# Mutating a minibinder against a DUF4296 domain-containing protein

A glycine lay exposed on one of the target's helices, and with no side chain of its own it left room for a partner to approach the backbone. Around it were hydrophobic residues, bordered by lysines and arginines. The target was a DUF4296 domain-containing protein from a Bacteroidota bacterium, and the binder was a 64-residue minibinder. All structures and binding effects here were computed and would need experimental confirmation.

Target sequence: MKKVLFITALVSISFLYSCMNKETKVKVDKIDGLLTQVDSINLELKKVKIDSLKLVYSITKLNTDFFKNTNFDMPEDKSFLKDFGAYGLVDKNLKRLLKNYKKMDADIEYSSNQLVSLKYDIKKELLTDNDTINRYIFDEEAALNDIRLNLLPKIKLLNRQLNLYNKVHKSVEDFKKSLEEN

Starting binder: MSAFDFVQLVLTKEAGIPDDASPEEYDRRFDRGWDRFQARRAAFLAEHPDGSFTEHFARIALAD

The predicted pose of the binder on its target:
Amino acid sequence: MKKVLFITALVSISFLYSCMNKETKVKVDKIDGLLTQVDSINLELKKVKIDSLKLVYSITKLNTDFFKNTNFDMPEDKSFLKDFGAYGLVDKNLKRLLKNYKKMDADIEYSSNQLVSLKYDIKKELLTDNDTINRYIFDEEAALNDIRLNLLPKIKLLNRQLNLYNKVHKSVEDFKKSLEEN
Amino acid sequence: MSAFDFVQLVLTKEAGIPDDASPEEYDRRFDRGWDRFQARRAAFLAEHPDGSFTEHFARIALAD
């Protein structure tokens, strides 16, 4: 008899705790959803061959600086000029896109840390003001949407630069060698 | 201006190649831009046989 009454009392107390935390659970669940979006963005970042692209840029910068500072007659071969033009675009695009990648990587790390800290503060009741909590969640969601809509498409362009470099670099490098050899 | 810089100017101003061009779009725009560039060059040299088309094109492209 006493064991049944004790079990009934424990079940009743558990229902009260569940009702008391509904609004907190909604906010924590929203933050967990945003952290899942952070993980998705990080997976896309990790698909970029960033070390290969940095190496390619170091090469294209060196070679385009050589061409900018060397007097030579404009080649008249259309096929070569197409490769030469594409090589210059790879260099220009990598300069811009690698900065964008570095910024996005830093921004997503910052957002992750802010979301983890916000979640901790809510769960530990260090932050209880609903208007403040809702403003912070809104700001972090807006920041993640900015990353997704404005910066994430540039990752596709980064991978395209590696493919284009591999297609055209040999003919351009052979031309540079011919200028160096007389 | 270097020959390298001139090629980049032609790609930007005559061919109008966007940063996000696919390989197929790059090829198509390059070929059309090449045809347009050669037509401008031929017309200029017919009127100015001793002129510098490179300087002429750069002046027009930078004014745009």
């Amino acid at each position: 008899m006493k064991k049944v009454l004790f079990i009934t009392a424990l079940v009743s107390i558990s229902f009260l705790y569940s009702c008391m935390n509904k609004e907190t659970k909604v906010k924590v669940d929203k933050i967990d959803g945003l952290l899942t979006q952070v993980d998705s963005i990080n997976l896309e970042l990790k698909k970029v061959k960033i070390d290969s692209l940095k190496l390619v840029y170091s090469i294209t910068k060196l070679n385009t600086d050589f061409f900018k500072n060397t007097n030579f007659d404009m080649p008249e071969d259309k096929s070569f000029l197409k490769d030469f033009g594409a090589y210059g675009l790879v260099d220009k695009n990598l300069k811009r896109l690698l900065k964008n990648y570095k910024k996005m990587d830093a921004d997503i790390e910052y957002s992750s840390n802010q979301l983890v800290s916000l979640k901790y503060d809510i769960k530990k009741e260090l932050l209880t003001d609903n208007d403040t909590i809702n403003r912070y969640i809104f700001d972090e969601e807006a920041a993640l949407n900015d990353i997704r809509l404005n910066l994430l498409p540039k990752i596709k362009l980064l991978n395209r630069q590696l493919n284009l470099y591999n297609k055209v670099h040999k003919s351009v490098e052979d031309f540079k060698k011919s200028l160096e050899e007389n | 201006m270097s020959a390298f810089d001139f090629v980049q100017l032609v790609l930007t101003k005559e061919a109008g190649i966007p940063d996000d061009a696919s390989p197929e779009e790059y090829d198509r725009r390059f070929d059309r831009g090449w045809d347009r560039f050669q037509a401008r060059r031929a017309a200029f040299l017919a009127e100015h046989p001793d002129g510098s088309f490179t300087e002429h094109f750069a002046r027009i492209a930078l004014a745009d």

In the starting model, the binder's first helix lay along target Phe67, Phe72, Met74, Phe84 and that glycine, Gly88. Its second helix faced target Lys78, Leu81 and Lys82, and the connecting loop reached target Leu157 and Arg160. Each candidate was built on the best design so far, called the reference, and compared with it.

## Asp19→Glu/Asp27→Lys

The binder received Asp19→Glu/Asp27→Lys, and the predicted outcome was a decline in binding. In the loop, Glu19 formed a salt bridge with target Arg96 and touched Leu157, where Asp19 had made only glancing contacts. On the second helix, however, Lys27 replaced a salt bridge to target Lys82 with a pairing of like charges. That reversal may have outweighed the gain.

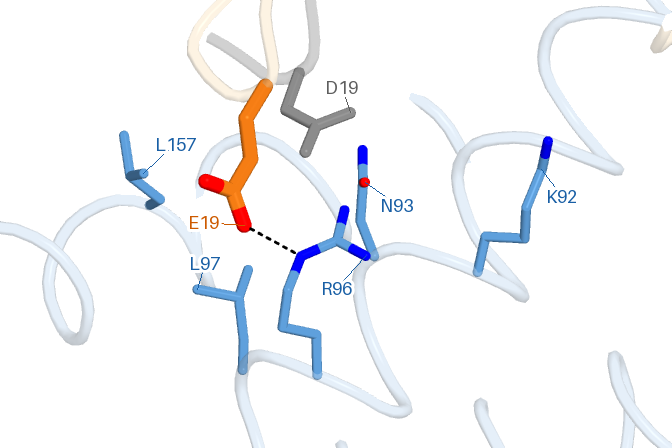
Asp19→Glu near target Asn93, Arg96 and Leu157, with the old side chain gray, the new one orange and target residues blue. These views use one predicted model apiece and draw its polar contacts as dashes; the text follows the consensus of the predictions, so the two can differ.

## Phe4→Tyr/Asp5→Glu

Relative to the reference, Phe4→Tyr/Asp5→Glu gave an equivalent predicted binder. Tyr4 kept the phenylalanine's contacts with target Thr64, Phe67, Lys68, Phe84 and Gly88, suggesting room for a hydroxyl. Glu5 gave up a marginal contact with target Lys68, and binder Gln8 lost its hold on Gly85 and Gly88. The starting design remained the reference.

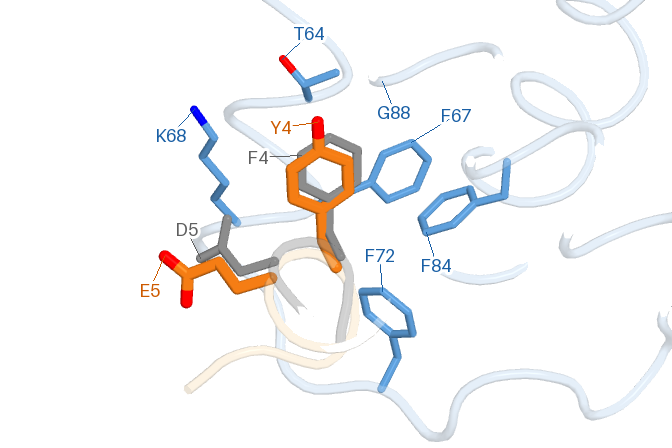
Phe4→Tyr/Asp5→Glu beside target Phe67, Lys68, Phe84 and Gly88.

## Ala3→Asp/Phe4→Tyr

When Ala3→Asp/Phe4→Tyr was assessed, it was predicted to bind far less strongly. Asp3 put a carboxylate against target Phe72 and Met74, where alanine had offered a methyl group. Tyr4 no longer reached target Gly88, and binder Phe6 lost Met74. Since Tyr4 had been tolerated in the preceding candidate, the charge on a hydrophobic patch was the likelier cause.

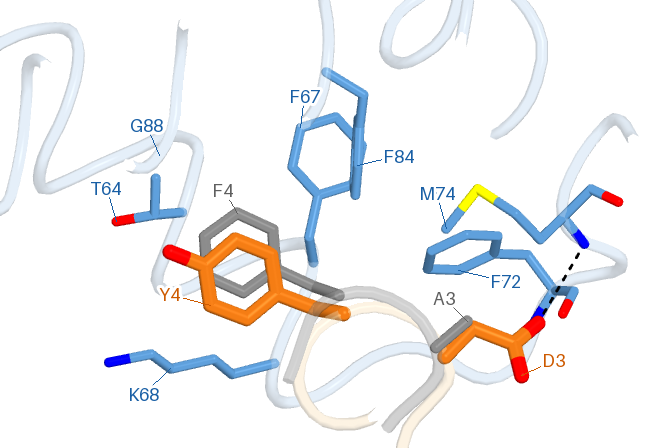
Ala3→Asp/Phe4→Tyr among target Phe67, Phe72, Met74 and Phe84.

## Gln8→Glu/Asp19→Glu

As for Gln8→Glu/Asp19→Glu, the binder ended up with worse predicted binding. Glu8 paired with target Lys92, and Glu19 again paired with Arg96. In exchange, position 8 lost its hydrogen bond to the backbone of target Gly85 and its contact with Gly88, while binder Phe6 left Met74. Exposed salt bridges compete with water and may have been poor compensation for close packing.

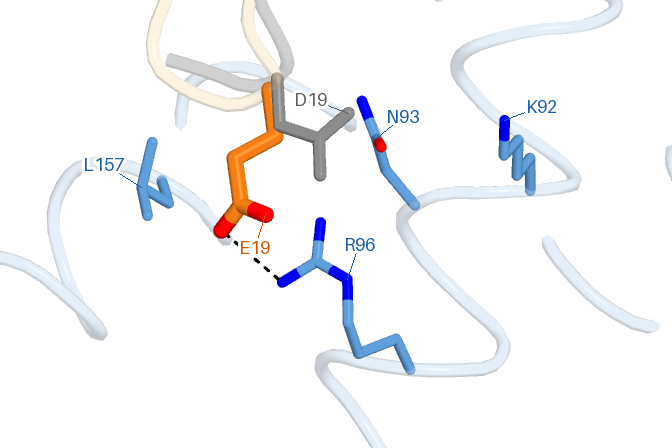
Asp19→Glu with target Lys92, Asn93, Arg96 and Leu157.

## Tyr26→Phe/Trp34→Glu

With Tyr26→Phe/Trp34→Glu, the modelled interaction was strongly disfavoured. No reliable bound arrangement emerged, so the new contacts could not be read. Tyr26 had hydrogen-bonded to the backbone of target Lys82 and Ala86, and phenylalanine lacks its hydroxyl. Trp34 had covered target Lys78 and Leu81, a surface that glutamate could hardly bury as well. Either loss could have mattered.

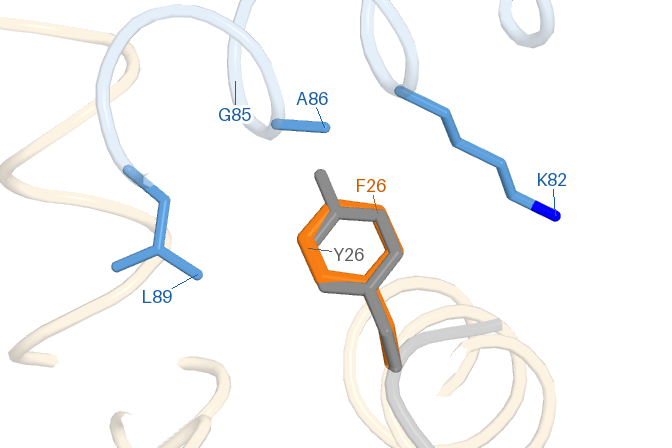
Tyr26→Phe next to target Lys82, Gly85, Ala86 and Leu89.

## Ala3→His/Phe6→Met

The mutations Ala3→His/Phe6→Met brought a large decline in predicted binding. His3 added hydrogen bonds to the backbone of target Phe72 and Met74 and touched Asp73. Yet Met6 did not keep the phenylalanine's contact with Met74, and binder Val7 lost it too. The bulkier residue at position 3, the missing ring at position 6, or both may have loosened this hydrophobic cluster.

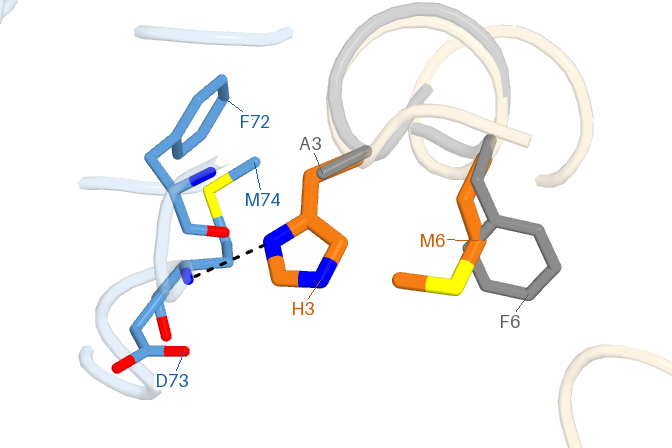
Ala3→His/Phe6→Met by target Phe72, Asp73 and Met74.

## Trp34→Tyr/Thr54→Glu

Compared with the reference, Trp34→Tyr/Thr54→Glu made a better predicted binder. The smaller Tyr34 stayed against target Lys78 but gave up Leu81, and binder Asp35 gained a salt bridge to Lys78. Position 54, on the third helix, had no lasting target contact before or after. A better fit around Lys78, or extra negative charge near a basic site, might have helped, but the mutations were not separated. Both were carried into the new reference.

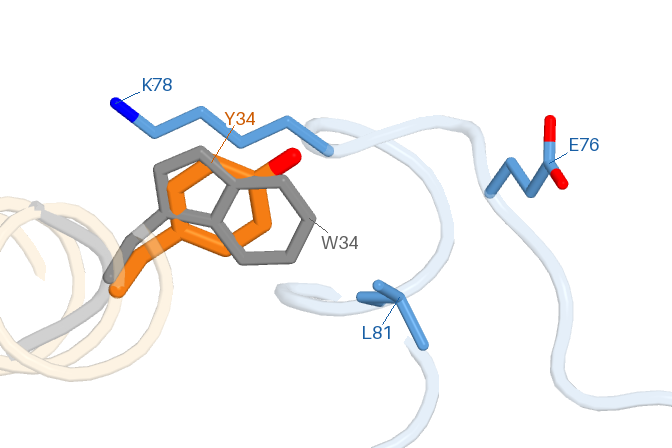
Trp34→Tyr near target Glu76, Lys78 and Leu81.

## Gln8→Met/Arg40→Lys

Assessed for binding, Gln8→Met/Arg40→Lys was predicted to hold the target more strongly than the reference. Met8 gave up glutamine's hydrogen bond to target Gly85 but lay across Gly88 and reached Leu89. A flexible, nonpolar side chain plausibly suited that surface, although a contribution from position 40 could not be excluded. Neither Arg40 nor Lys40 engaged the target, and the salt bridge from binder Asp35 disappeared. This candidate became the reference.

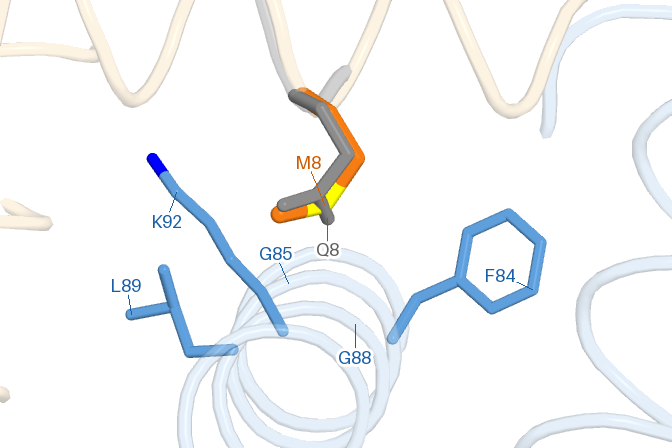
Gln8→Met over target Gly85, Gly88 and Leu89.

## Phe4→Tyr/Ser52→Asp

With Phe4→Tyr/Ser52→Asp, the binder was expected to bind about as well as before. Tyr4 again reproduced the phenylalanine's contacts, from target Thr64 to Gly88, while loop position 52 stayed off the interface. The two aromatic residues appeared interchangeable, and the reference was kept.

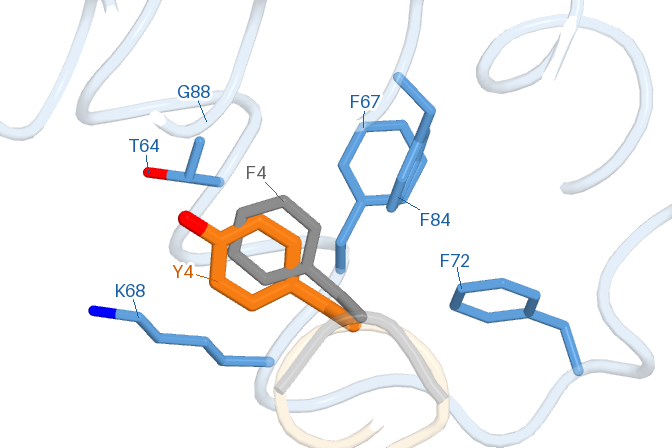
Phe4→Tyr amid target Thr64, Phe67, Lys68, Phe84 and Gly88.

## Ser2→Asp/Tyr26→Arg

Under Ser2→Asp/Tyr26→Arg, the predicted interaction was heavily disfavoured. Asp2 touched target Lys68 much as serine had. Arg26 abandoned the tyrosine's backbone hydrogen bonds and its packing with target Lys82, Ala86 and Leu89, lying instead by Leu164 and close to the like-charged Lys167. Binder Ile17 also lost its contact with Leu89. Removal of the tyrosine seemed the main cost.

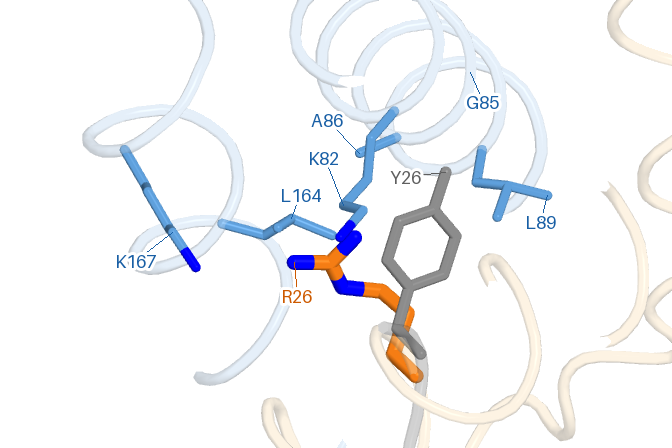
Tyr26→Arg with target Lys82, Ala86, Leu89, Leu164 and Lys167.

## Asp5→Val/Asp20→Leu

Introducing Asp5→Val/Asp20→Leu lowered predicted binding. Val5, like the aspartate, only grazed target Lys68. Leu20 found target Asn93, Leu97 and Leu157, but its backbone no longer hydrogen-bonded to Arg160, and binder Ile17 lost Leu89. Despite a new salt bridge from binder Asp19 to target Lys92, a shifted loop or the removal of negative charge may have been costly.

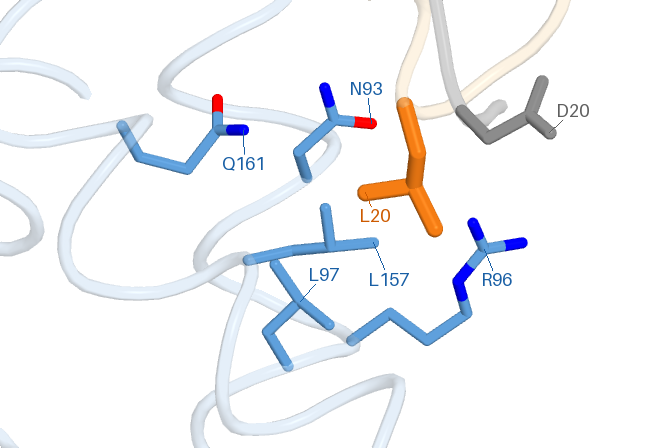
Asp20→Leu near target Asn93, Leu97 and Leu157, with the old binder laid onto the new pose.

## Phe4→His/Phe6→Ala

Against the reference, Phe4→His/Phe6→Ala produced a much poorer predicted binder. The smaller, more polar His4 retained most of the phenylalanine's neighbours but missed target Gly88. Ala6 was too short to keep the contact with target Met74. Both mutations stripped hydrophobic surface from the first helix, and their shares of the loss were unresolved.

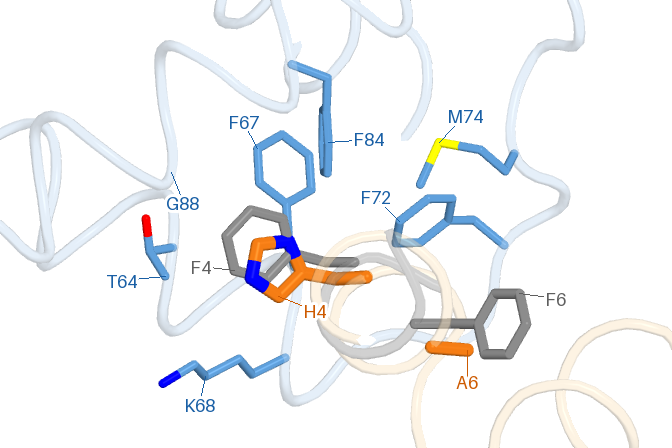
Phe4→His/Phe6→Ala facing target Phe67, Met74, Phe84 and Gly88.

## Leu11→Ile/Asp27→Gln

On assessment, Leu11→Ile/Asp27→Gln bound less strongly in the prediction. Ile11 kept leucine's contacts with target Gly85 and Leu89. Gln27 hydrogen-bonded to target Lys82, which Asp27 only brushed in this reference. The contacts did not explain the decline, though isoleucine's lower helix propensity or the lost negative charge were possible causes.

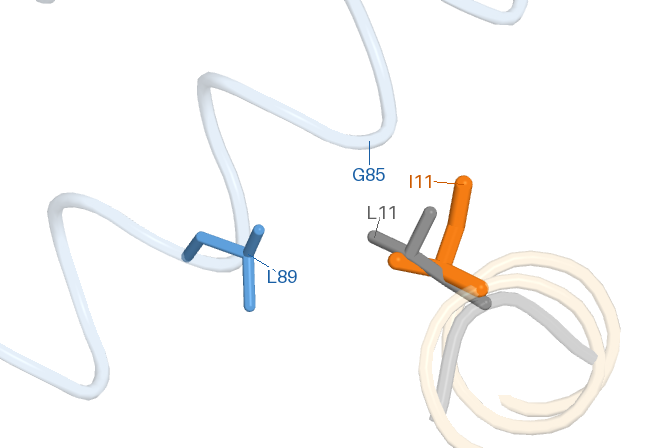
Leu11→Ile against target Gly85 and Leu89.

## Gly16→Pro/Ser52→Asp

As for Gly16→Pro/Ser52→Asp, computed binding ended up about the same. Both positions lay in binder loops and made no persistent target contact in either form. Proline restricts the backbone, but any stiffening brought no evident benefit, and neither mutation was kept.

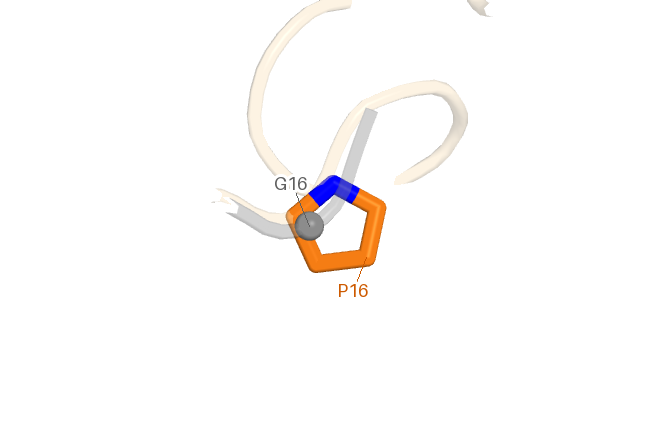
Gly16→Pro, with no target residue near enough to be drawn.

## Ser2→Asn/Met8→Arg

Under Ser2→Asn/Met8→Arg, interaction with the target was predicted to be disfavoured. Asn2 added hydrogen bonds to the backbone of target Phe67 and Lys68. Arg8, however, lost methionine's contacts with Gly88 and Leu89 and brought a positive charge near Lys68, while binder Ile17 also left Leu89. These losses probably outweighed the new polar contacts, including a salt bridge from binder Asp19 to target Lys92.

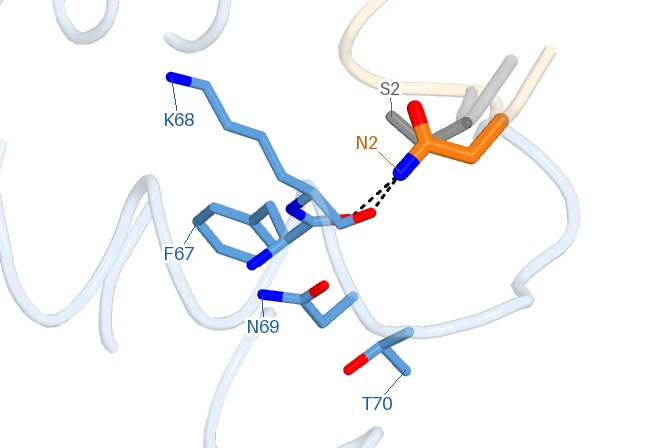
Ser2→Asn beside target Phe67, Lys68, Asn69 and Thr70.

## Phe30→Tyr/Asp31→Tyr

The second helix received Phe30→Tyr/Asp31→Tyr, and predicted binding declined. Tyr30 stayed on target Leu81 and Lys82 and gained a hydrogen bond to the Lys82 backbone, but lost Lys78. Tyr31 rested against both lysines without the salt bridges that Asp31 had made. A carboxylate probably served between these positive charges better than a ring did.

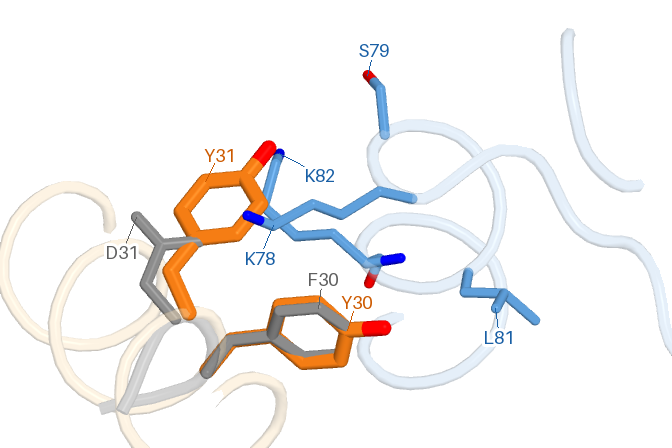
Phe30→Tyr/Asp31→Tyr along target Lys78, Leu81 and Lys82.

## Asp27→Trp/Phe30→Glu

Relative to the reference, Asp27→Trp/Phe30→Glu gave a far poorer predicted binder. Trp27 traded a faint contact with target Lys82 for Ala86, Leu164, Lys167 and Val168. Glu30 kept Lys82 and hydrogen-bonded to the Ala86 backbone, but lost Lys78 and Leu81. Binder Tyr26 also let go of Lys82, and Ile17 of Leu89, suggesting that the second helix had shifted from its seat.

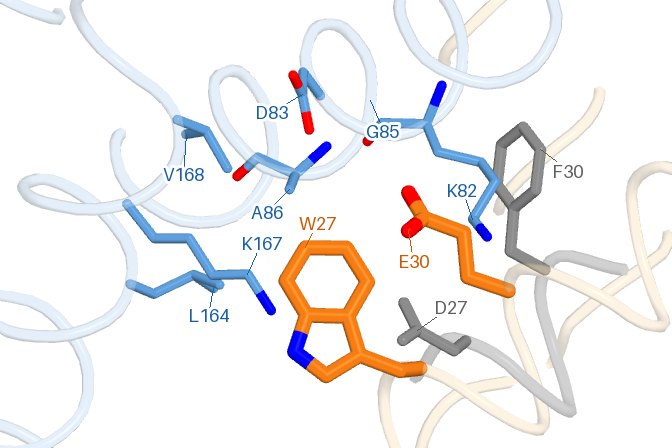
Asp27→Trp/Phe30→Glu with target Lys82, Ala86, Leu164, Lys167 and Val168.

## The resulting design

The best design carried Gln8→Met/Trp34→Tyr/Arg40→Lys/Thr54→Glu. It was predicted to bind better than the starting design, and its interface was modelled with confidence.

Final binder: MSAFDFVMLVLTKEAGIPDDASPEEYDRRFDRGYDRFQAKRAAFLAEHPDGSFEEHFARIALAD

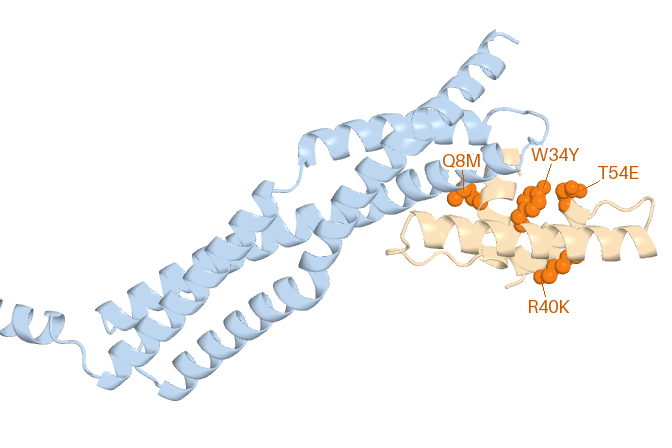
The whole final complex, with the target pale blue, the binder pale orange and the side chains that differ from the start as orange spheres.

## What the target wanted from a binder

Because mutations came in pairs, preferences at single positions were inferences. On the binder's first helix, the predictions favoured a hydrophobic face: small Ala3, with Phe6 and Val7, at target Met74, and phenylalanine or tyrosine at position 4 against Phe67, Phe84 and Gly88. Nonpolar Met8 and Leu11, with Ile17 from the loop, covered the surface around target Leu89.

On the second helix, they favoured Tyr26, whose hydroxyl could reach the target backbone, Phe30 over target Leu81, and Tyr34 against Lys78. Acidic side chains suited the basic rim, above all binder Asp31 between target Lys78 and Lys82. Binder Asp19, paired with Arg96 in the final model, was also worth keeping, as were Asp20 and Asp27.

The predictions argued against a charged or bulky residue at binder position 3, a charge at position 8, a positive charge at position 26 or 27, and removal of the aromatic side chains at the interface. New hydrogen bonds and salt bridges did not rescue candidates that gave up that hydrophobic packing.